Q: What chemical problem does this site on the ChsH2 C-terminal OB-fold domain-containing protein pose?

A: It mixes hydrophobic side chains with charges of both signs. A binder must cover the greasy patches while replacing the water that polar groups lose.

Q: The target is: MEKKIKVLKCVRCDKHYLPPVNTCSNCEEIFREFSEEEVEGTGKIYSFTVVRVPSKHYKDLAPYLLAIIELEKGLRLIGRVICDDFSKVQIDQPVRLVSSKDRMHSFALIK

The starting nanobody is: QVQLVESGGGLVQAGGSLRLSCAASGRTFSIDTMGWFRQAPGKEREIVGAINRSGRRTYYADSVRGRVTISRDYAQNTVYLQMNSLKPEDTAVYYCAATDYEIVGSAKYSEVWDYWGQGTQVTVSS

Modelled complex:
């Protein structure tokens, strides 16, 4: 069970990024140092769509609801939202992280 | 942390009844939803049912609806699964599960459950 998401912080400007990242786009230098941090895996749905024809890697999950999730620190990531009924999903609905596996973050709706 | 321990499994004849218990210990005040899963040999683990913190919202899988009842004893931090009219296909290992969150349309997905028991065997003879 996972409740936090690993992120990288540029040690110079403190801007946060989702890994992987090699250079800080804010500082625009060729050499960058990052510290590891964690952010809460809670957030809200920024936008979503239903994937009915998946890439090969995710074919066993289809159909699934894919969303942009807005986390703390202004971070946004793409993840799956686990639910029985896609028609009940709304923008701004709160979610929590329940799994991070195989390059897929999965979230569940919360009240 | 939360620990869950199931009990009450055993051998029962078809048509009979059995009550399973799951005692929670540790940080039990954080628990919102408790539930039961089962796994028959060679099959995927499946939801049996769930009950929220207030006890007013319950979920039951279609395969057991009308034959099982979930209830909670908050003083003892225990959830019960009463199973009636048991069938041989109910033979499985039954697992208690819990989460700190109210479940919203996702009870059947094991990913949403934070804590799991070790399981108790139920065998229904024909």
């Amino acid at each position: 069970m996972e409740k936090k998401i690993k992120v990288l912080k540029c040690v110079r400007c403190d801007k946060h990024y989702l890994p992987p990242v090699n250079t800080c786009s804010n500082c625009e230098e060729i050499f960058r140092e990052f510290s590891e941090e964690e952010v809460e895996g809670t957030g809200k749905i920024y936008s979503f769509t239903v994937v009915r024809v998946p890439s090969k890697h995710y074919k066993d999950l289809a159909p699934y609801l894919l969303a942009i999730i807005e986390l703390e620190k202004g971070l946004r990531l793409i993840g799956r939202v686990i639910c029985d009924d896609f028609s009940k999903v709304q923008i701004d609905q709160p979610v929590r992280l329940v799994s991070s596996k195989d390059r897929m973050h999965s979230f569940a709706l919360i009240k | 942390q939360v620990q869950l321990v199931e009990s009450g499994g055993g051998l029962v004849q078809a048509g009979g009844s059995l009550r399973l218990s799951c005692a929670a210990s540790g940080r039990t005040f954080s628990i919102d939803t408790m539930g039961w899963f089962r796994q028959a040999p060679g099959k995927e683990r499946e939801i049996v049912g769930a009950i929220n913190r207030s006890g007013r919202r319950t979920y039951y899988a279609d395969s057991v609806r009308g034959r099982v009842t979930i209830s909670r004893d908050y003083a003892q931090n225990t959830v019960y699964l009463q199973m009636n009219s048991l069938k041989p296909e109910d033979t499985a290992v039954y697992y208690c599960a819990a989460t700190d969150y109210e479940i919203v349309g996702s009870a059947k997905y094991s990913e949403v459950w934070d804590y799991w028991g070790q399981g108790t065997q139920v065998t229904v003879s024909s």

How should I read the results?

A: Structures and binding outcomes alike are predictions, untested by experiment. Numbering is sequential along each chain, with no antibody scheme. Each binder mutant is compared with the parent, the best design so far. Substitutions lie in the CDR3 loop unless noted.

Q: Asp100 has no steady partner, while Tyr101 rests against target Arg96 and Ile110. Good or bad for binding: Asp100Ala with Tyr101His?

A: Very bad, by prediction. No reliable pose emerges. The smaller ring may cover too little, though either substitution could be responsible.

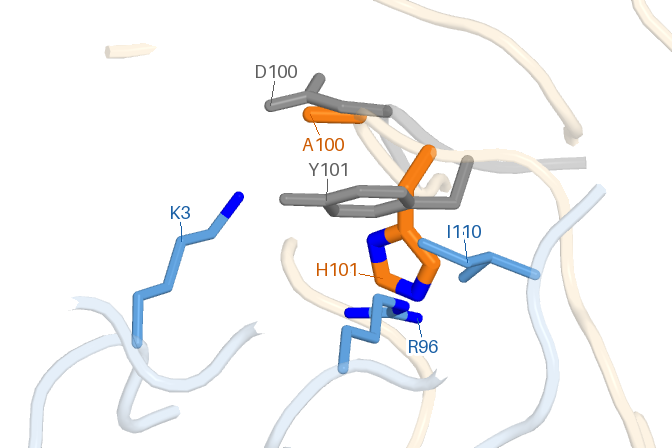
Tyr101His and Asp100Ala overlaid on the parent's pose, with old side chains gray, new ones orange, and target Lys3, Arg96 and Ile110 blue. Each close-up shows one of several predicted models, with close polar atoms joined by dashes; the discussion ignores those that don't recur across predictions.

Q: Tyr101 covers target Arg96 and Ile110, Ser106 grazes target Ile82, Asp84 and Ala108, and Tyr109 meets that isoleucine. With Tyr101Leu, Ser106Lys and Tyr109Lys, should we expect improvement?

A: No, expect a steep decline, with no dependable pose. Removing two aromatic rings plausibly costs packing.

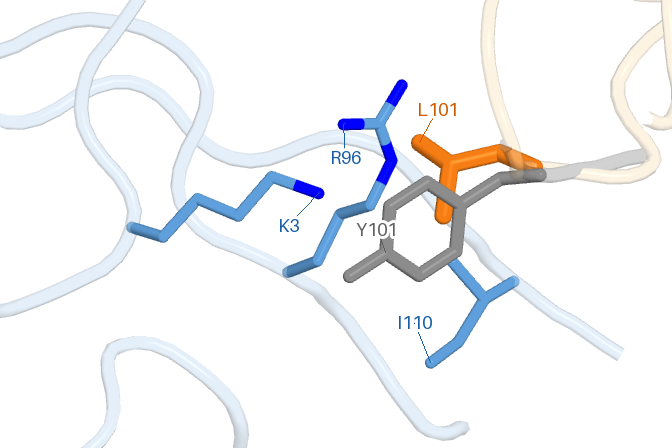
Tyr101Leu on the parent's pose, near target Lys3, Arg96 and Ile110.

Q: Val104 lies against target Leu109 and Ile110, and Val112's backbone hydrogen-bonds to target Arg96. What do Val104Leu and Val112Pro do?

A: They impair predicted binding. Proline keeps the bond and contacts target Ile82 and Ala108, but leucine only brushes target Asp84. Leaving the hydrophobic patch probably outweighs new contacts from binder Ser106.

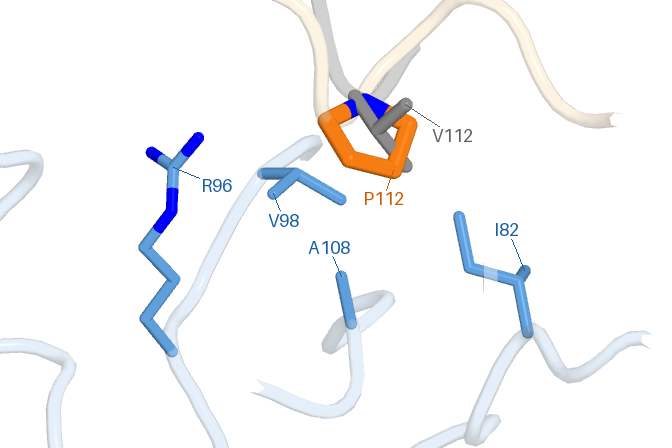
Val112Pro with target Ile82, Arg96, Val98 and Ala108.

Q: Arg57, in CDR2, sits near the like-charged target Lys111. Tyr101 covers target Arg96 and Ile110, and Tyr109 target Ile82. Would Arg57Lys, Tyr101Trp and Tyr109Gln be worth keeping?

A: Yes, predicted binding improves, and this becomes the parent. Lys57 has no steady contact, Trp101 also reaches target Glu2, and Gln109 touches target Ile82 and Cys83 while hydrogen-bonding to Asp84. The backbones of binder Ala107 and Lys108 bond to that aspartate too, although Thr99 loses its bond to target Arg96. Less repulsion, broader packing and the new bonds may all contribute.

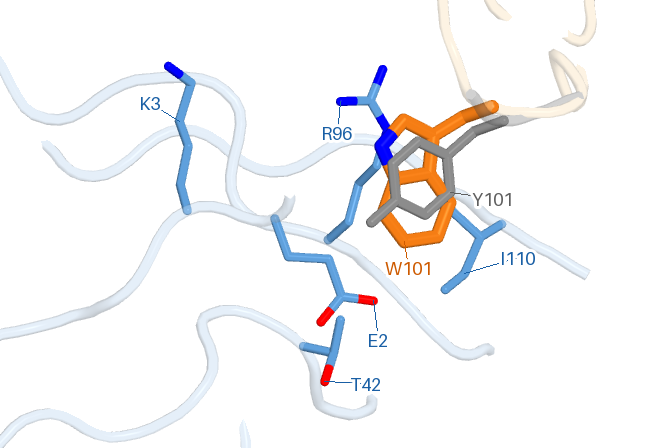
Tyr101Trp with target Glu2, Arg96 and Ile110.

Q: Arg27, in CDR1, grazes target Met1, Trp101 covers target Glu2, Arg96 and Ile110, and Tyr115 has no steady partner. Good or bad: Arg27Gln, Trp101Tyr and Tyr115Arg?

A: Very bad in the model, which finds no convincing pose. Losing tryptophan's broad ring is one possible cause.

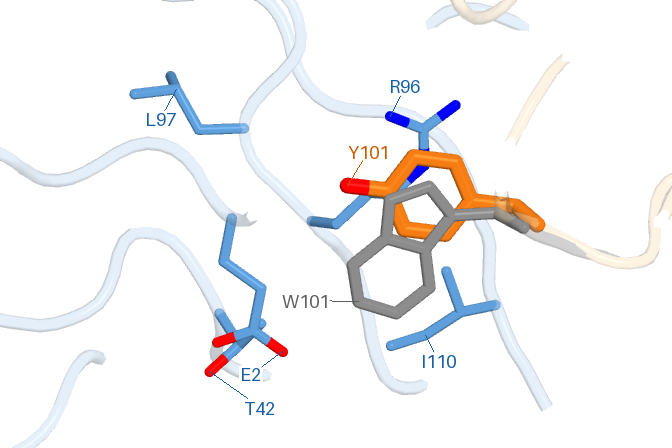
Trp101Tyr on the parent's pose, near target Glu2, Arg96 and Ile110.

Q: Asp100 now bonds to target Met1's backbone, Glu102 contacts target Lys111, and Val104 spans target Leu109 to Lys111. Should Asp100Arg, Glu102Lys and Val104Thr improve the binder?

A: No, expect a large decline, with no trustworthy pose. Lysine may repel the target's lysine, and threonine brings a hydroxyl to a greasy patch.

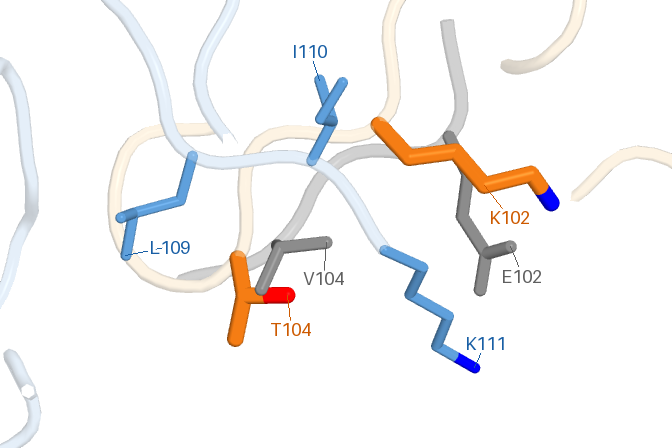
Val104Thr and Glu102Lys on the parent's pose, near target Leu109, Ile110 and Lys111.

Q: Arg27 brushes target Met1, and Thr99 brushes target Arg96, which forms a salt bridge with binder Asp114. Explain what Arg27Asp, Thr99Lys and Asp114Leu do.

A: They greatly impair modelled binding. The pose shifts, Asp27 and Lys99 lack steady partners, and Leu114 meets target Val98. Target Arg96 loses binder Trp101 and pairs with Glu102, suggesting that the original bridge helps position the loop.

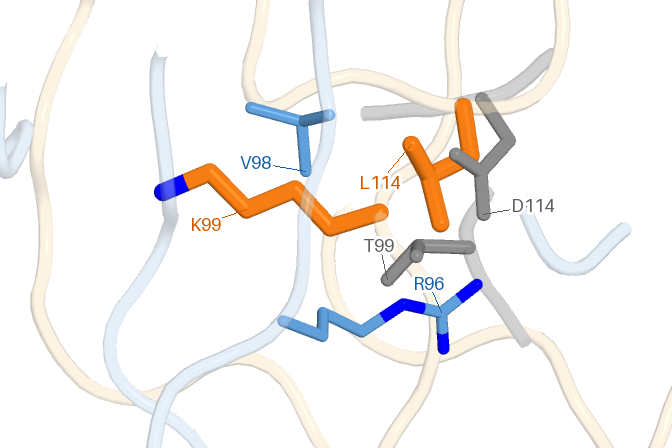
Asp114Leu and Thr99Lys with target Arg96 and Val98.

Q: Thr99 skims target Arg96, Ser106 skims target Ile82 to Asp84, and Tyr115 lacks steady contact. Are Thr99Ile, Ser106Gly and Tyr115Phe worth adopting?

A: No, predicted binding falls sharply, leaving no reliable pose. Such sparse contacts don't explain it, though glycine might loosen the loop.

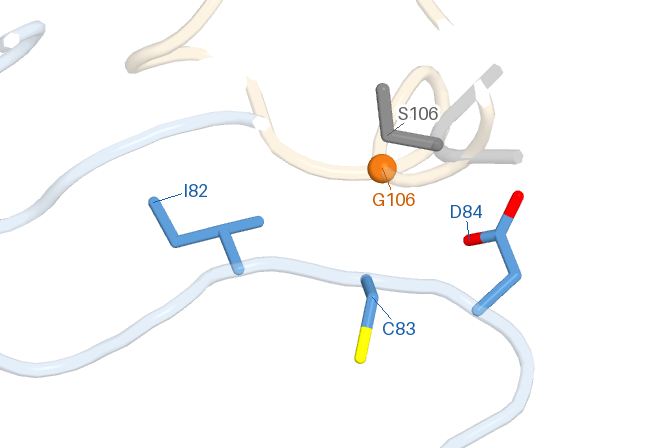
Ser106Gly with target Ile82, Cys83 and Asp84.

Q: Gly105 bonds backbone to backbone with target Asp84, which Ser106 lightly touches. Good or bad: Gly105Glu with Ser106Gly?

A: Bad, by prediction. Glu105 forms a salt bridge with target Lys88, contacts Cys83 and Leu109, and bonds to Asp84's backbone, but sits near its negative charge. Gly106 makes only glancing contact. Binder Ala107 and Lys108 lose their bonds to the aspartate, which likely outweighs the gains.

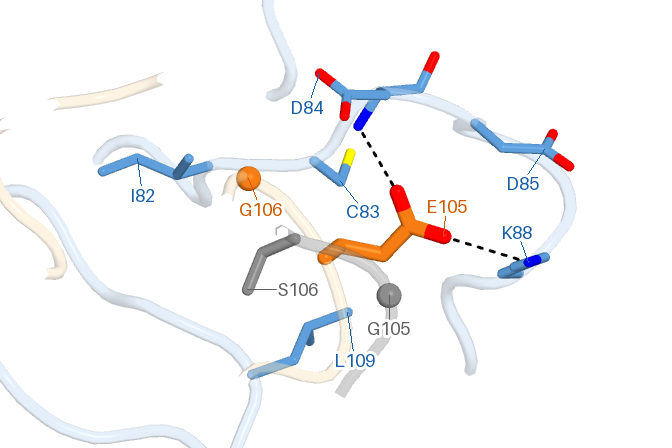
Gly105Glu and Ser106Gly with target Cys83, Asp84, Lys88 and Leu109.

Q: Glu102 contacts target Lys111, Ser106 grazes target Ile82 to Asp84, and Glu111 pairs with target Arg80 while touching Ile82. Should we expect improvement from Glu102Asp, Ser106Thr and Glu111Phe?

A: No, expect a severe decline. The binder docks differently, with Asp102 bonding to target Asn22, Thr106 around target Val21, and Phe111 against target residues including Leu8 and Pro19. Losing the arginine salt bridge may help dislodge it.

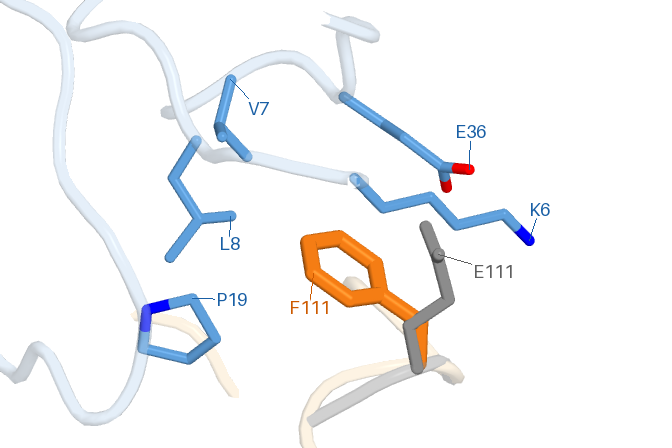
Glu111Phe, with the parent overlaid, near target Lys6, Val7, Leu8, Pro19 and Glu36.

Q: Val104 spans target Leu109 to Lys111, Ser106 skims target Ile82 to Asp84, and Tyr115 has no steady partner. What do Val104Ile, Ser106Thr and Tyr115Phe do?

A: They strongly impair predicted binding, and no dependable pose remains. The loop may have little room for extra methyl groups, but the contacts don't establish why.

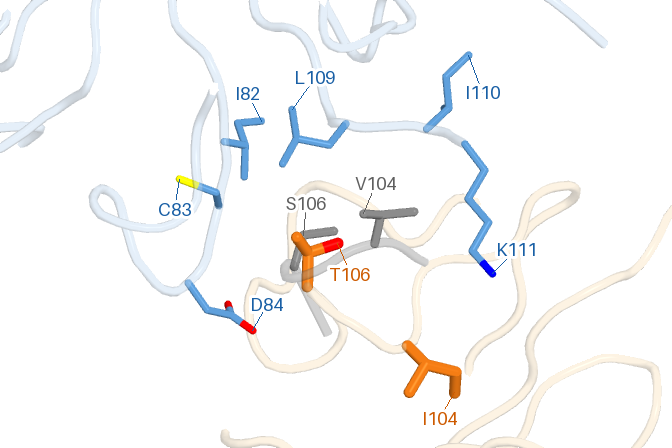
Ser106Thr and Val104Ile on the parent's pose, near target Ile82, Asp84, Leu109 and Ile110.

Q: Lys57 lacks steady contact, Glu102 meets target Lys111, and Lys108 lies against target Asp84, bonding through its own backbone. Would Lys57Ile, Glu102Tyr and Lys108Arg be worth keeping?

A: No, computed binding declines greatly, without a credible pose. Removing the acid beside the target's lysine may contribute.

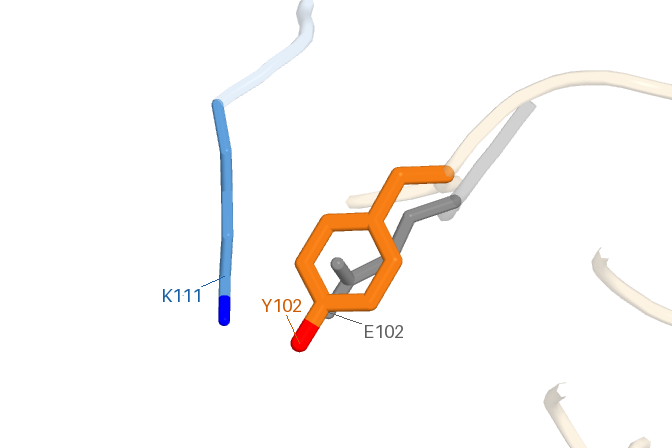
Glu102Tyr on the parent's pose, near target Lys111.

Q: Asp114 pairs with target Arg96, while Tyr115 has no lasting contact. Good or bad: Asp114Asn with Tyr115Glu?

A: Very bad, by prediction, with no settled pose. Neutral asparagine cannot form the salt bridge, and an acid next door apparently doesn't compensate.

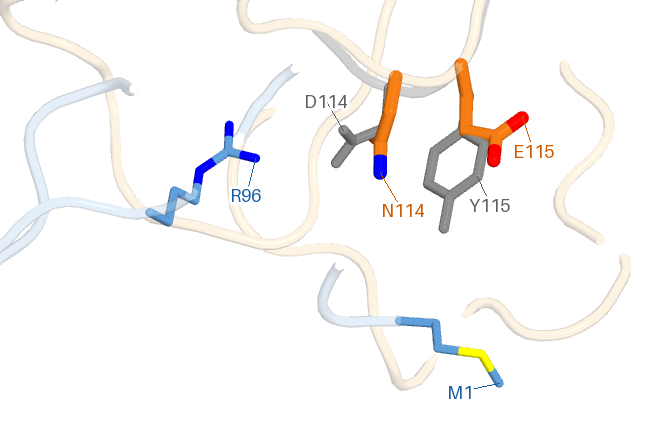
Asp114Asn and Tyr115Glu on the parent's pose, near target Met1 and Arg96.

Q: Trp101 covers target Glu2, Arg96 and Ile110, Val104 target Leu109 to Lys111, and Gln109 target Ile82 to Asp84. Should Trp101Tyr, Val104Leu and Gln109Tyr improve things?

A: No, expect a large decline. Tyr101 misses target Glu2, Leu104 has no steady partner, and Tyr109 keeps only target Ile82. Binder Lys108 gains a salt bridge to target Asp84, but positions 107 to 109 lose their earlier hydrogen bonds to it, probably a poor trade.

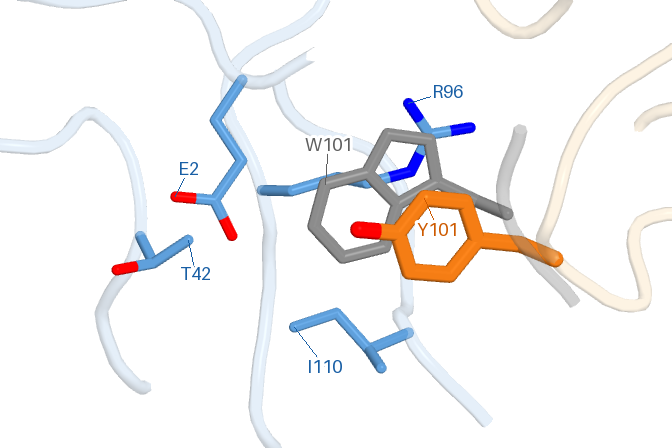
Trp101Tyr with target Glu2, Thr42, Arg96 and Ile110.

Q: Gln109 bonds to target Asp84, Asp114 pairs with target Arg96, and Tyr115 lacks a steady partner. Are Gln109Met, Asp114Glu and Tyr115Ala worth adopting?

A: No, predicted binding drops steeply, with no reliable pose. Methionine lacks glutamine's hydrogen-bond donor, and glutamate may be too long for the bridge.

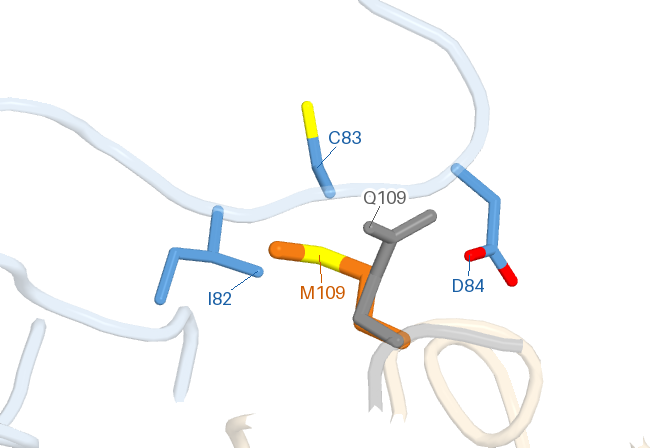
Gln109Met on the parent's pose, near target Ile82, Cys83 and Asp84.

Q: Gly105 and Ala107 both bond to target Asp84 through their backbones. Good or bad: Gly105Asp with Ala107Val?

A: Good, by prediction, and this becomes the parent. Both bonds persist and binder Ser106 adds another, though Val104 loses target Lys111. Despite the like charge nearby, Asp105 bonds to target Asp85's backbone and rests against that residue and Lys88. Aspartate may fit the network better than the longer glutamate, although each comes with a different second substitution.

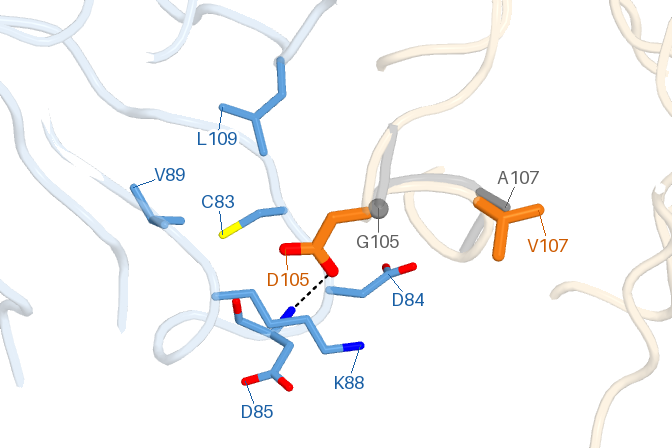
Gly105Asp and Ala107Val with target Asp84, Asp85 and Lys88.

Q: Trp101 covers target Glu2, Arg96 and Ile110, Val104 target Leu109 and Ile110, and Asp105 target Asp84, Asp85 and Lys88. Should Trp101Tyr, Val104Glu and Asp105Leu improve the binder?

A: No, expect a sharp decline. Tyr101 trades target Glu2 for a bond to Met1's backbone, and Glu104 takes over binder Glu102's salt bridge to target Lys111. Leu105 has no steady contact, while Ser106 and Val107 lose their bonds to target Asp84. Unravelling that network is a likely cause.

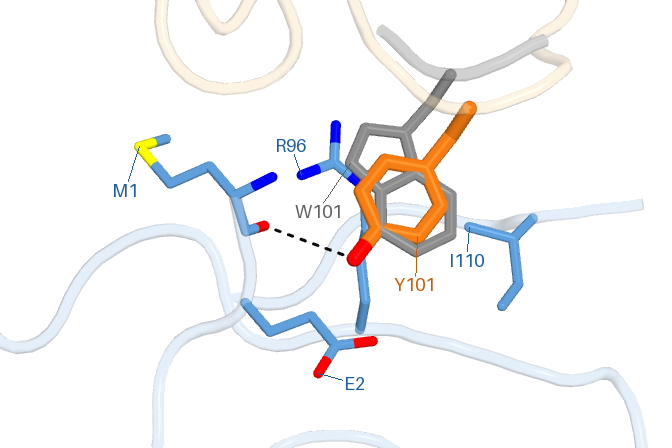
Trp101Tyr with target Met1, Glu2, Arg96 and Ile110.

Q: Which design is best overall?

A: The one carrying Arg57Lys, Tyr101Trp, Gly105Asp, Ala107Val and Tyr109Gln. It is predicted to be far better than the start, with moderate confidence in its interface. Its sequence is: QVQLVESGGGLVQAGGSLRLSCAASGRTFSIDTMGWFRQAPGKEREIVGAINRSGRKTYYADSVRGRVTISRDYAQNTVYLQMNSLKPEDTAVYYCAATDWEIVDSVKQSEVWDYWGQGTQVTVSS

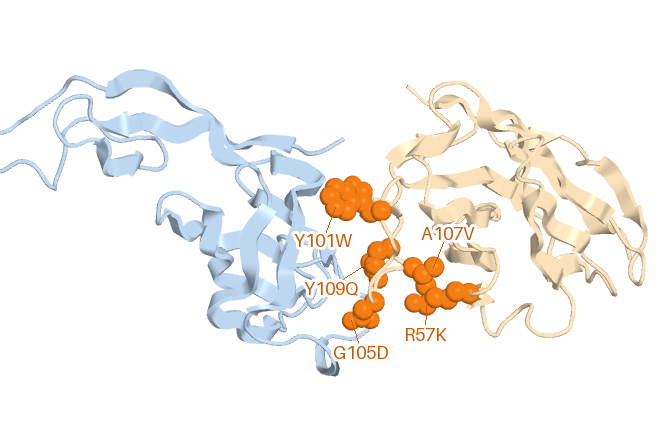
The final complex, with the target pale blue, the binder pale orange and the substituted side chains as orange spheres.

Q: What does this target want from a binder?

A: The predictions favor a CDR3 that surrounds target Asp84 with hydrogen bonds, from the backbone at 105 to 108 and a glutamine at 109. They favor a short acid at 105, a broad aromatic ring at 101 over target Arg96 and Ile110, and a compact valine at 104 against target Leu109 and Ile110. Binder acids at 102, 111 and 114 pair with target Lys111, Arg80 and Arg96, respectively.

They disfavor replacing those acids, shrinking the ring, making 104 larger or polar, and altering Ser106. Every mutant combines substitutions, so each single-position preference remains an inference.